Shaping an antibody against a SnoaL-like protein

The chemical problem at this site is to cover hydrophobic side chains, including methionines and aromatic rings, while accommodating the polar groups among them. The target is a SnoaL-like domain-containing protein from Rhodobacterales, and the binder is an antibody Fv. All structures and outcomes here are computed predictions about the interface, not measurements.

Target: MTDSLHILFEAWGDPSPEARAEKTDAAIGSEFYYSDPNTPAPITTRDAYLEYIAQFSAMMPGAAAKVVAVSEHHGHARATVDFEKDGQRMVRGQYFADLKDGKVVRLIGFTGMGEPD

Starting design: VH: QVQLQQSGPRLVRPSQTLSLTCAISGDSIKKYAVFWSWIRQSPSRGLEWLGRTYFFMEWLNDYAVSVKSRITVNPDTSRNQFTLQLNSVTPEDTALYYCARIQVLIVNGQSLFFDYWGQGTLVTVSS VL: QSALTQPASVSGSPGQSITISCTGTSSDGGLSDNVNWYQQHPDKAPKVLLYEVSKRYSGVSSRFSGSKSGNTASLTISGLQAEDQADYHCSSEAGNSLLVFGGGTKLTVL

Here is the predicted structure of the unmutated complex.
Amino acid sequence: MTDSLHILFEAWGDPSPEARAEKTDAAIGSEFYYSDPNTPAPITTRDAYLEYIAQFSAMMPGAAAKVVAVSEHHGHARATVDFEKDGQRMVRGQYFADLKDGKVVRLIGFTGMGEPD
Amino acid sequence: QVQLQQSGPRLVRPSQTLSLTCAISGDSIKKYAVFWSWIRQSPSRGLEWLGRTYFFMEWLNDYAVSVKSRITVNPDTSRNQFTLQLNSVTPEDTALYYCARIQVLIVNGQSLFFDYWGQGTLVTVSS
Amino acid sequence: QSALTQPASVSGSPGQSITISCTGTSSDGGLSDNVNWYQQHPDKAPKVLLYEVSKRYSGVSSRFSGSKSGNTASLTISGLQAEDQADYHCSSEAGNSLLVFGGGTKLTVL
Repeated sequence: MTDSLHILFEAWGDPSPEARAEKTDAAIGSEFYYSDPNTPAPITTRDAYLEYIAQFSAMMPGAAAKVVAVSEHHGHARATVDFEKDGQRMVRGQYFADLKDGKVVRLIGFTGMGEPD
Repeated sequence: QVQLQQSGPRLVRPSQTLSLTCAISGDSIKKYAVFWSWIRQSPSRGLEWLGRTYFFMEWLNDYAVSVKSRITVNPDTSRNQFTLQLNSVTPEDTALYYCARIQVLIVNGQSLFFDYWGQGTLVTVSS
Repeated sequence: QSALTQPASVSGSPGQSITISCTGTSSDGGLSDNVNWYQQHPDKAPKVLLYEVSKRYSGVSSRFSGSKSGNTASLTISGLQAEDQADYHCSSEAGNSLLVFGGGTKLTVL
């Protein structure tokens, strides 16, 4: 089960800061590493990550992240995530995660449909 | 310290493409939670927001409905600038064009205002 | 056909107070709480005075104040000075992250 990845991305676009924090805390481990093409540097703290996803909500009100596919083996996961607004996909990302004790400890995102160009 | 410097032709023929450039100094175009926008001003319509570009994992755009079919706003990260292209212009597109920045602020709410503006470029569309 | 309605002009004498209104026209809603006010002197770019209805941008005089009641926002300038003669623009968010401006108000200081 990859419930932690689903919960993690459900925090993106939640208008409630408290709900974003609650979902994030339910999903991530005590160590957490996050990076995507938008971050100027990798994010290594809970509070910096929460600030980062709060900016997503502020820039794109009503947008959300939806996990559309997951495959997993040996504590590693690949997730395809659609960032959507008004029923339309704005960006598709490919995320690679490491899980420890059912919690996300490392999450690295790239853009792309998931196929070679 | 942030400065937006505009450049481009001031006279464009009807049916051609209006092209303007906005060079950014004192900030990075790829800065998180920033909108890079084009706005124009005419006596008949006042200030009119045209569109923006911004970065979230890849470059995204939003365009005003009135120009959506004719407008393109492109970033150029290597030169730290962004451009406006408005196709198929008519005399109704004659206006003073501005580029402007919004820095999205989330402290105690969401703030969406244009804090830095370019100097303006008067573009005349005439035969 | 601005989505926000402002009076075309207002005037006042030095030392007086004046108010400029900004009223939303509802096609998809009214005036949001993200109402901004810009001052524009001749041949200059606009500059922000107020944001979020009533918050003053850094360096803006306390003579400028803002309020909102229902679908109308107001910019009030107290203690008018000659240099306040300018155009004033309101803006707000429309749905889908679109921005709209009022038609603008020319303030003349007599």

Numbering is sequential along each chain. Each round makes replacements in the parent, the best design so far.

Q: Heavy Leu60 rests on target Val91, and heavy Ile106 on target Ala54 and Gln55. Briefly: heavy Leu60Gly with Ile106Leu, and binding?

A: The pair is predicted to impair it and is dropped. Leucine keeps the isoleucine's partners, while glycine makes no lasting contact. Losing the Val91 contact may be the cost, but the replacements are not tested separately.

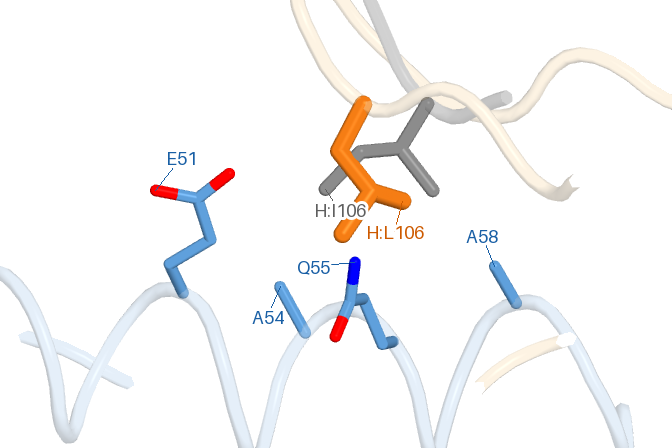
Heavy Ile106Leu is shown with the old side chain gray, the new one orange, and target Glu51, Ala54, Gln55 and Ala58 blue. Throughout, dashed lines are the polar contacts of just the one model drawn; only those that persist from model to model count as bonds in the text.

Q: Light Asn96 grazes target Lys85 and Asp86. Does light Asn96Tyr compromise binding relative to the parent?

A: No, predicted binding roughly matches, and the parent stays. Tyrosine settles against both residues, so extra contact with this charged patch seems to be worth little.

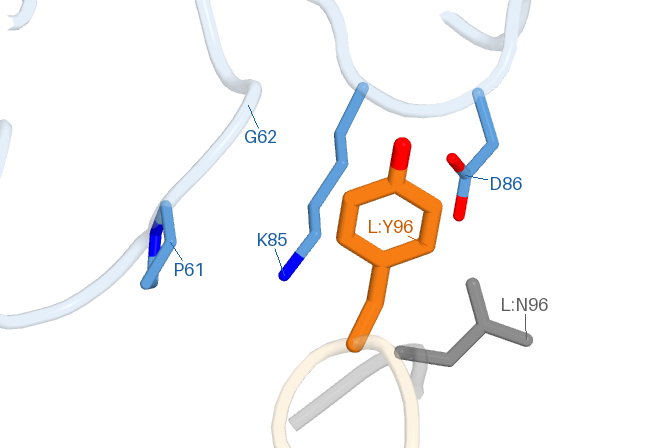
Light Asn96Tyr is shown with target Pro61, Gly62, Lys85 and Asp86.

Q: Heavy Ile106, in CDR-H3, lies against the target's helical Ala54 and Gln55. Up, down or flat: how does Ile106Val affect binding?

A: Up, by prediction, and this design becomes the parent. Valine keeps both partners, light Ser97 gains target Pro61, and heavy Val104 loses target Ala58. A shorter branched side chain may fit the helix more comfortably, though the contacts do not clearly explain the gain.

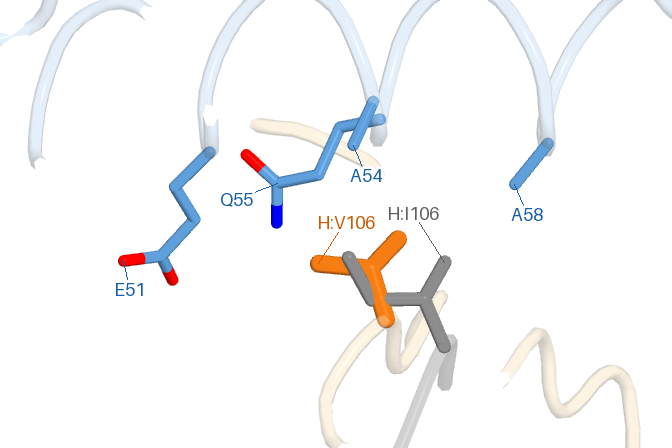
Heavy Ile106Val is shown with target Glu51, Ala54, Gln55 and Ala58.

Q: Heavy Tyr32, in CDR-H1, touches target Asn38, Tyr52 and Gln55 and hydrogen-bonds to the Tyr52 backbone. If Tyr32Phe were the only difference from the parent, would binding remain the same?

A: Yes, it is predicted to stay about the same, and tyrosine is kept. Phenylalanine loses the hydrogen bond but retains those neighbours and adds target Met59. The ring appears to matter more than its hydroxyl.

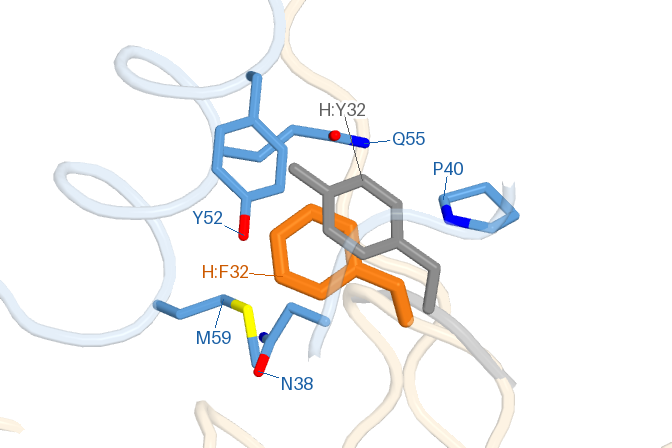
Heavy Tyr32Phe is shown with target Asn38, Tyr52, Gln55 and Met59.

Q: Heavy Phe56, in CDR-H2, sits among the target's Trp12, Phe56, Met60 and Phe83. Briefly: heavy Phe56Met and binding?

A: It impairs modelled binding and is set aside. Methionine touches target Phe56 and Met59 but misses the rest of the cluster. A flexible chain probably cannot fill this largely aromatic space as a broad ring does.

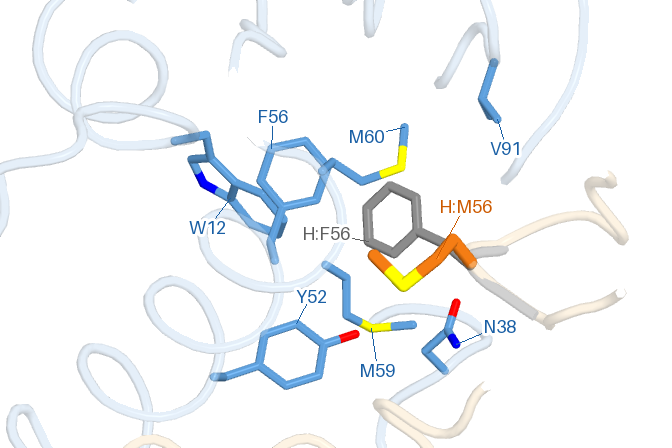
Heavy Phe56Met is shown with target Trp12, Phe56, Met59 and Met60.

Q: Heavy Tyr32 meets target Asn38, Tyr52 and Gln55, while light Asn96 brushes target Lys85. Do heavy Tyr32Leu and light Asn96Trp together compromise binding?

A: Yes, the predicted loss is large, and the parent stands. Leucine gives up Asn38 and the backbone hydrogen bond, tryptophan only skims target Lys85 and Asp86, and heavy Tyr54 loses target Met59. Removing the tyrosine ring is a plausible cause, but tryptophan may contribute.

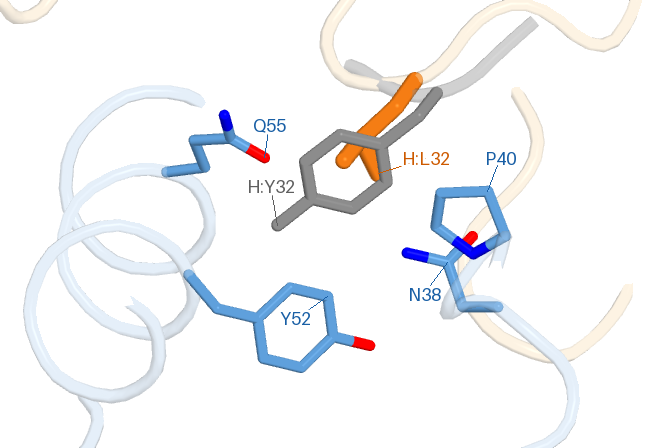
Heavy Tyr32Leu is shown with target Asn38, Pro40, Tyr52 and Gln55.

Q: In CDR-H3, heavy Val104 touches target Met59 and heavy Gln110 touches target Ala58. Up, down or flat: how does Val104Phe with Gln110Ser affect binding?

A: Sharply down in the prediction, so neither is kept. Phenylalanine reaches both Ala58 and Met59, while serine scarcely meets Ala58. Crowding by the ring or loss of the glutamine's reach could be responsible, and the contacts do not settle which.

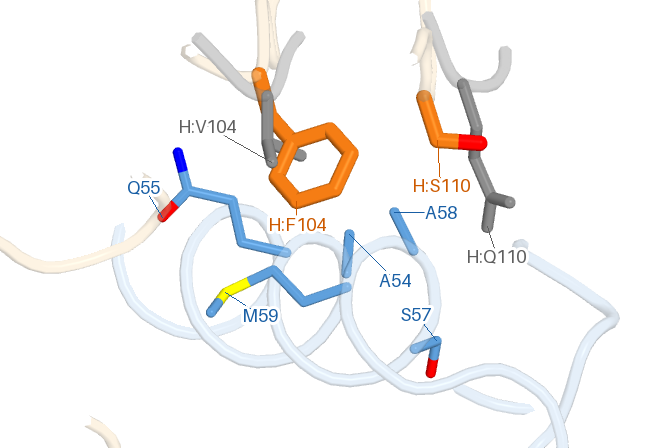
Heavy Val104Phe and Gln110Ser are shown with target Ala54, Gln55, Ala58 and Met59.

Q: Heavy Tyr32 lies against target Asn38, Tyr52 and Gln55, and heavy Val104 against target Met59. If Tyr32Phe and Val104Arg were the only differences from the parent, would binding remain the same?

A: No, it is expected to fall greatly, and the pair is discarded. Phenylalanine again adds Met59, but arginine trades Met59 for Gln55, and heavy Val106 loses its hold on the helix. Since Tyr32Phe alone is neutral, arginine is the likely cause, perhaps being too long and polar for this spot.

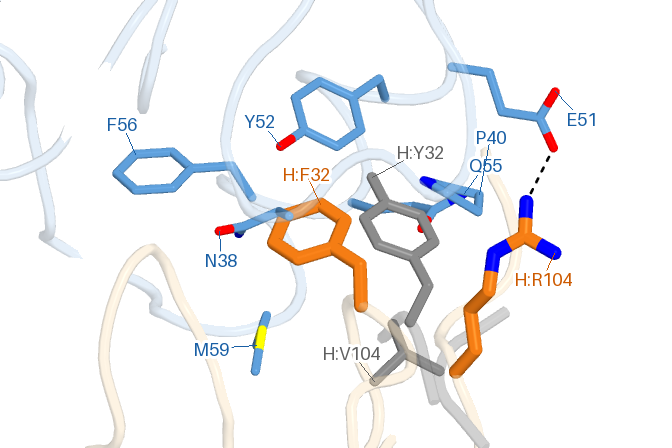
Heavy Tyr32Phe and Val104Arg are shown with target Asn38, Tyr52, Gln55 and Met59.

Q: Heavy Ala33, in CDR-H1, touches target Gln55. Briefly: Ala33Arg and binding?

A: It severely impairs predicted binding, so alanine stays. Arginine hydrogen-bonds to Gln55, but heavy Tyr32 loses its hydrogen bond, heavy Tyr54 loses target Met59, and heavy Gln110 loses target Ala58. Making room for arginine apparently disturbs the surrounding fit.

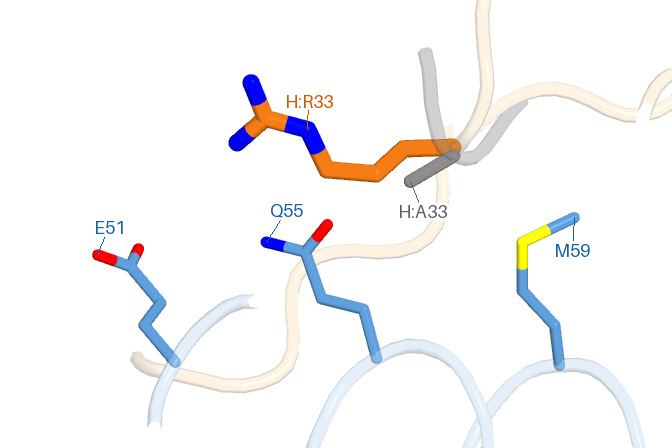
Heavy Ala33Arg is shown with target Glu51, Gln55 and Met59.

Q: Heavy Tyr32 contacts target Asn38, Tyr52 and Gln55, and heavy Gln110 contacts target Ala58. Does Tyr32His with Gln110Lys compromise binding?

A: No, computed binding is about level, and the parent remains. Histidine hydrogen-bonds to target Asn38 and Gln55 and rests against Pro40, Tyr52 and Gln55, while lysine keeps Ala58. Each may preserve a useful shape, a ring and a long chain respectively, although opposing effects could also cancel.

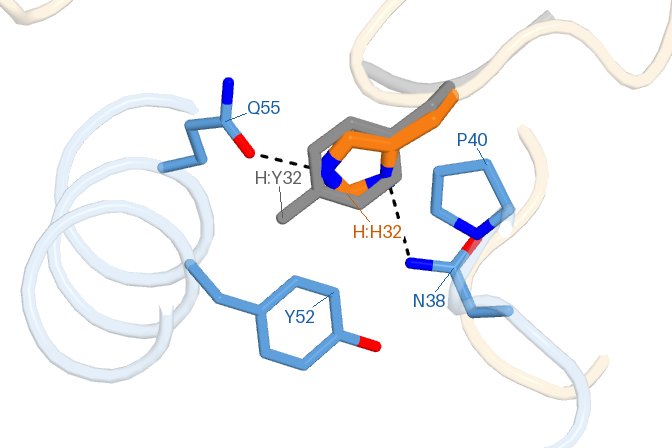
Heavy Tyr32His is shown with target Asn38, Pro40, Tyr52 and Gln55.

Q: Heavy Met57, in CDR-H2, touches target Pro37, Phe83, Val91 and Thr111, while heavy Tyr32 spans target Asn38, Tyr52 and Gln55. Up, down or flat: how does Tyr32Asp with Met57Val affect binding?

A: Far down, as modelled, and both are dropped. Aspartate touches only target Pro40. Valine keeps Val91 and Thr111 and bonds through its backbone to Asn38, but loses Pro37 and Phe83. Lost packing at either or both positions probably outweighs the polar gains, which include a salt bridge from heavy Asp62 to target Lys85.

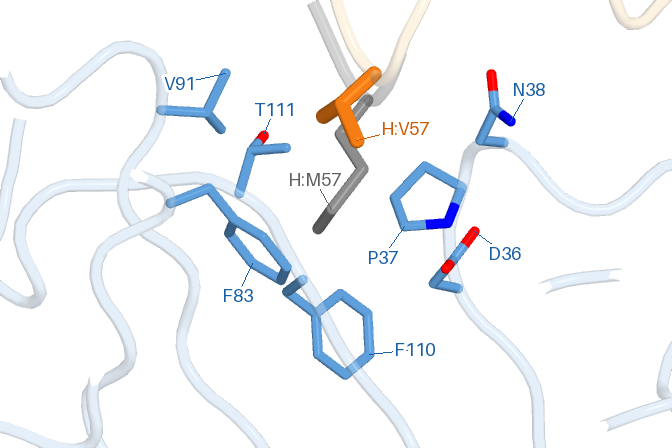
Heavy Met57Val is shown with target Pro37, Asn38, Phe83, Val91 and Thr111.

Q: Heavy Phe56 nestles against target Trp12, Phe56, Met60 and Phe83. If heavy Phe56Val were the only difference, would binding remain the same?

A: No, it is predicted to decrease, so phenylalanine stays. Like methionine, valine reaches only target Phe56 and Met59. Hydrophobic character alone seems insufficient without the ring's size and shape.

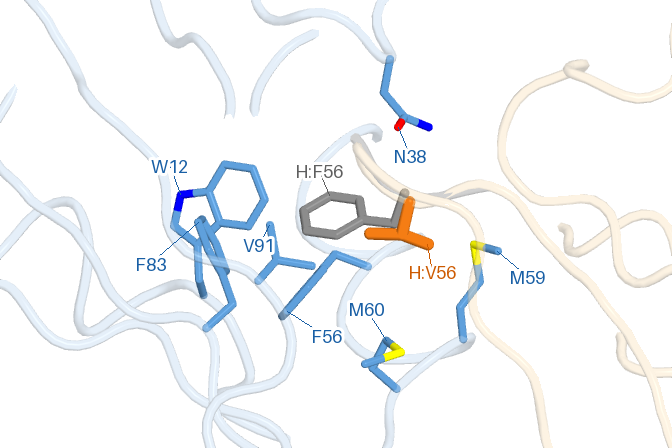
Heavy Phe56Val is shown with target Trp12, Phe56, Met59, Met60 and Phe83.

Q: Heavy Tyr32 bridges the target's loop residue Asn38 and helical Tyr52 and Gln55. Briefly: Tyr32Val and binding?

A: It impairs computed binding and is not kept. Valine loses those partners and touches only target Pro40. This lone replacement supports the idea that spanning the patch takes a flat ring.

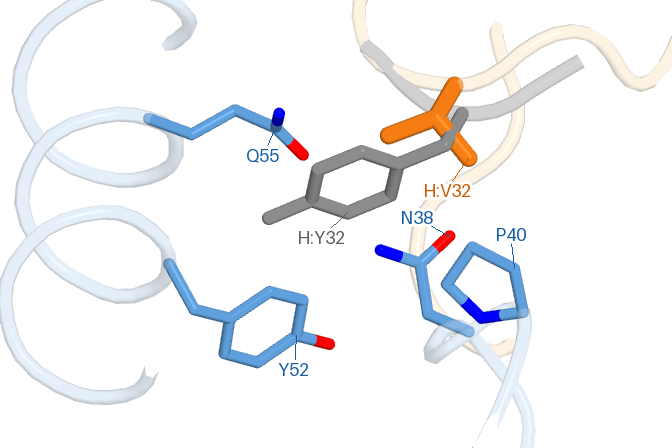
Heavy Tyr32Val is shown with target Asn38, Pro40, Tyr52 and Gln55.

Q: Heavy Ala33 meets target Gln55, and heavy Met57 meets target Pro37, Phe83, Val91 and Thr111. Does Ala33Pro with Met57Phe compromise binding relative to the parent?

A: No, it is a predicted improvement, and both are carried forward. Proline touches target Gln55 and Met59. Phenylalanine keeps the methionine's partners and adds target Asp36, Gly93, Tyr95 and Phe110, while heavy Tyr32 loses its hydrogen bond. Fuller coverage of the strands, a snugger fit at the helix, or both could explain the gain.

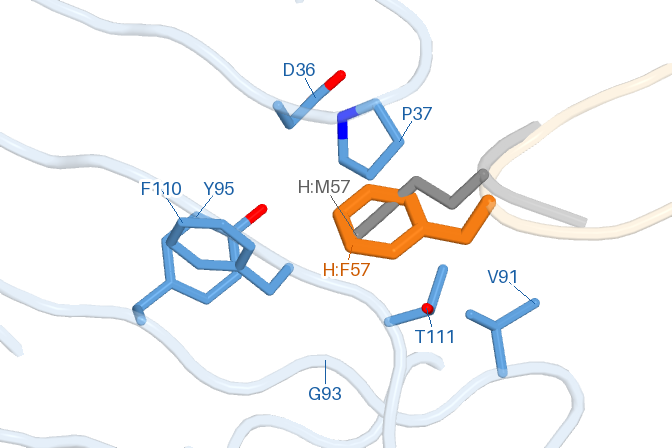
Heavy Met57Phe is shown with target Asp36, Pro37, Val91, Gly93, Tyr95, Phe110 and Thr111.

The best design carries heavy Ala33Pro, Met57Phe and Ile106Val. It is predicted to bind far better than the start, and its interface is modelled with confidence.

Final design: VH: QVQLQQSGPRLVRPSQTLSLTCAISGDSIKKYPVFWSWIRQSPSRGLEWLGRTYFFFEWLNDYAVSVKSRITVNPDTSRNQFTLQLNSVTPEDTALYYCARIQVLVVNGQSLFFDYWGQGTLVTVSS VL: QSALTQPASVSGSPGQSITISCTGTSSDGGLSDNVNWYQQHPDKAPKVLLYEVSKRYSGVSSRFSGSKSGNTASLTISGLQAEDQADYHCSSEAGNSLLVFGGGTKLTVL

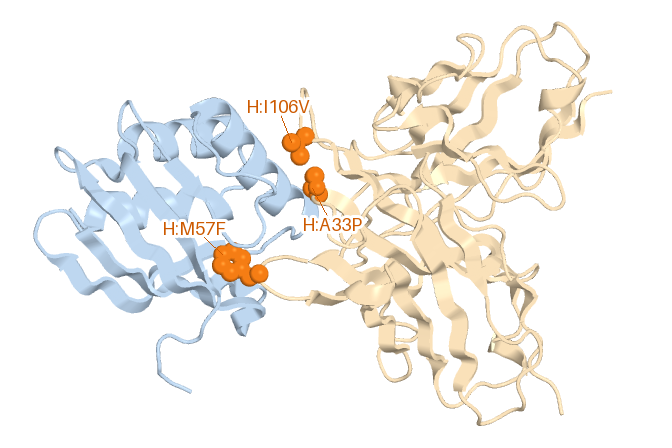
The final complex is shown with the target pale blue, the binder pale orange, and side chains that differ from the start as orange spheres.

For this target, the predictions favor an interface carried by heavy-chain rings. Heavy position 56 is best as phenylalanine against target Trp12, Phe56, Met60 and Phe83. Phenylalanine at heavy 57 covers the strands and is favored together with proline at heavy 33. Heavy 32 wants a ring, whether tyrosine, phenylalanine or possibly histidine, and its hydrogen bond to the target backbone appears dispensable.

Along the target helix from Ala54 to Met59, the predictions favor compact side chains: alanine or proline at heavy 33, and valine at heavy 104 and 106. They argue against arginine at heavy 33 or 104, against pairing a bulky heavy 104 with a short heavy 110, and against giving up the rings at heavy 32 and 56. New hydrogen bonds and salt bridges do not rescue the designs that lose this packing.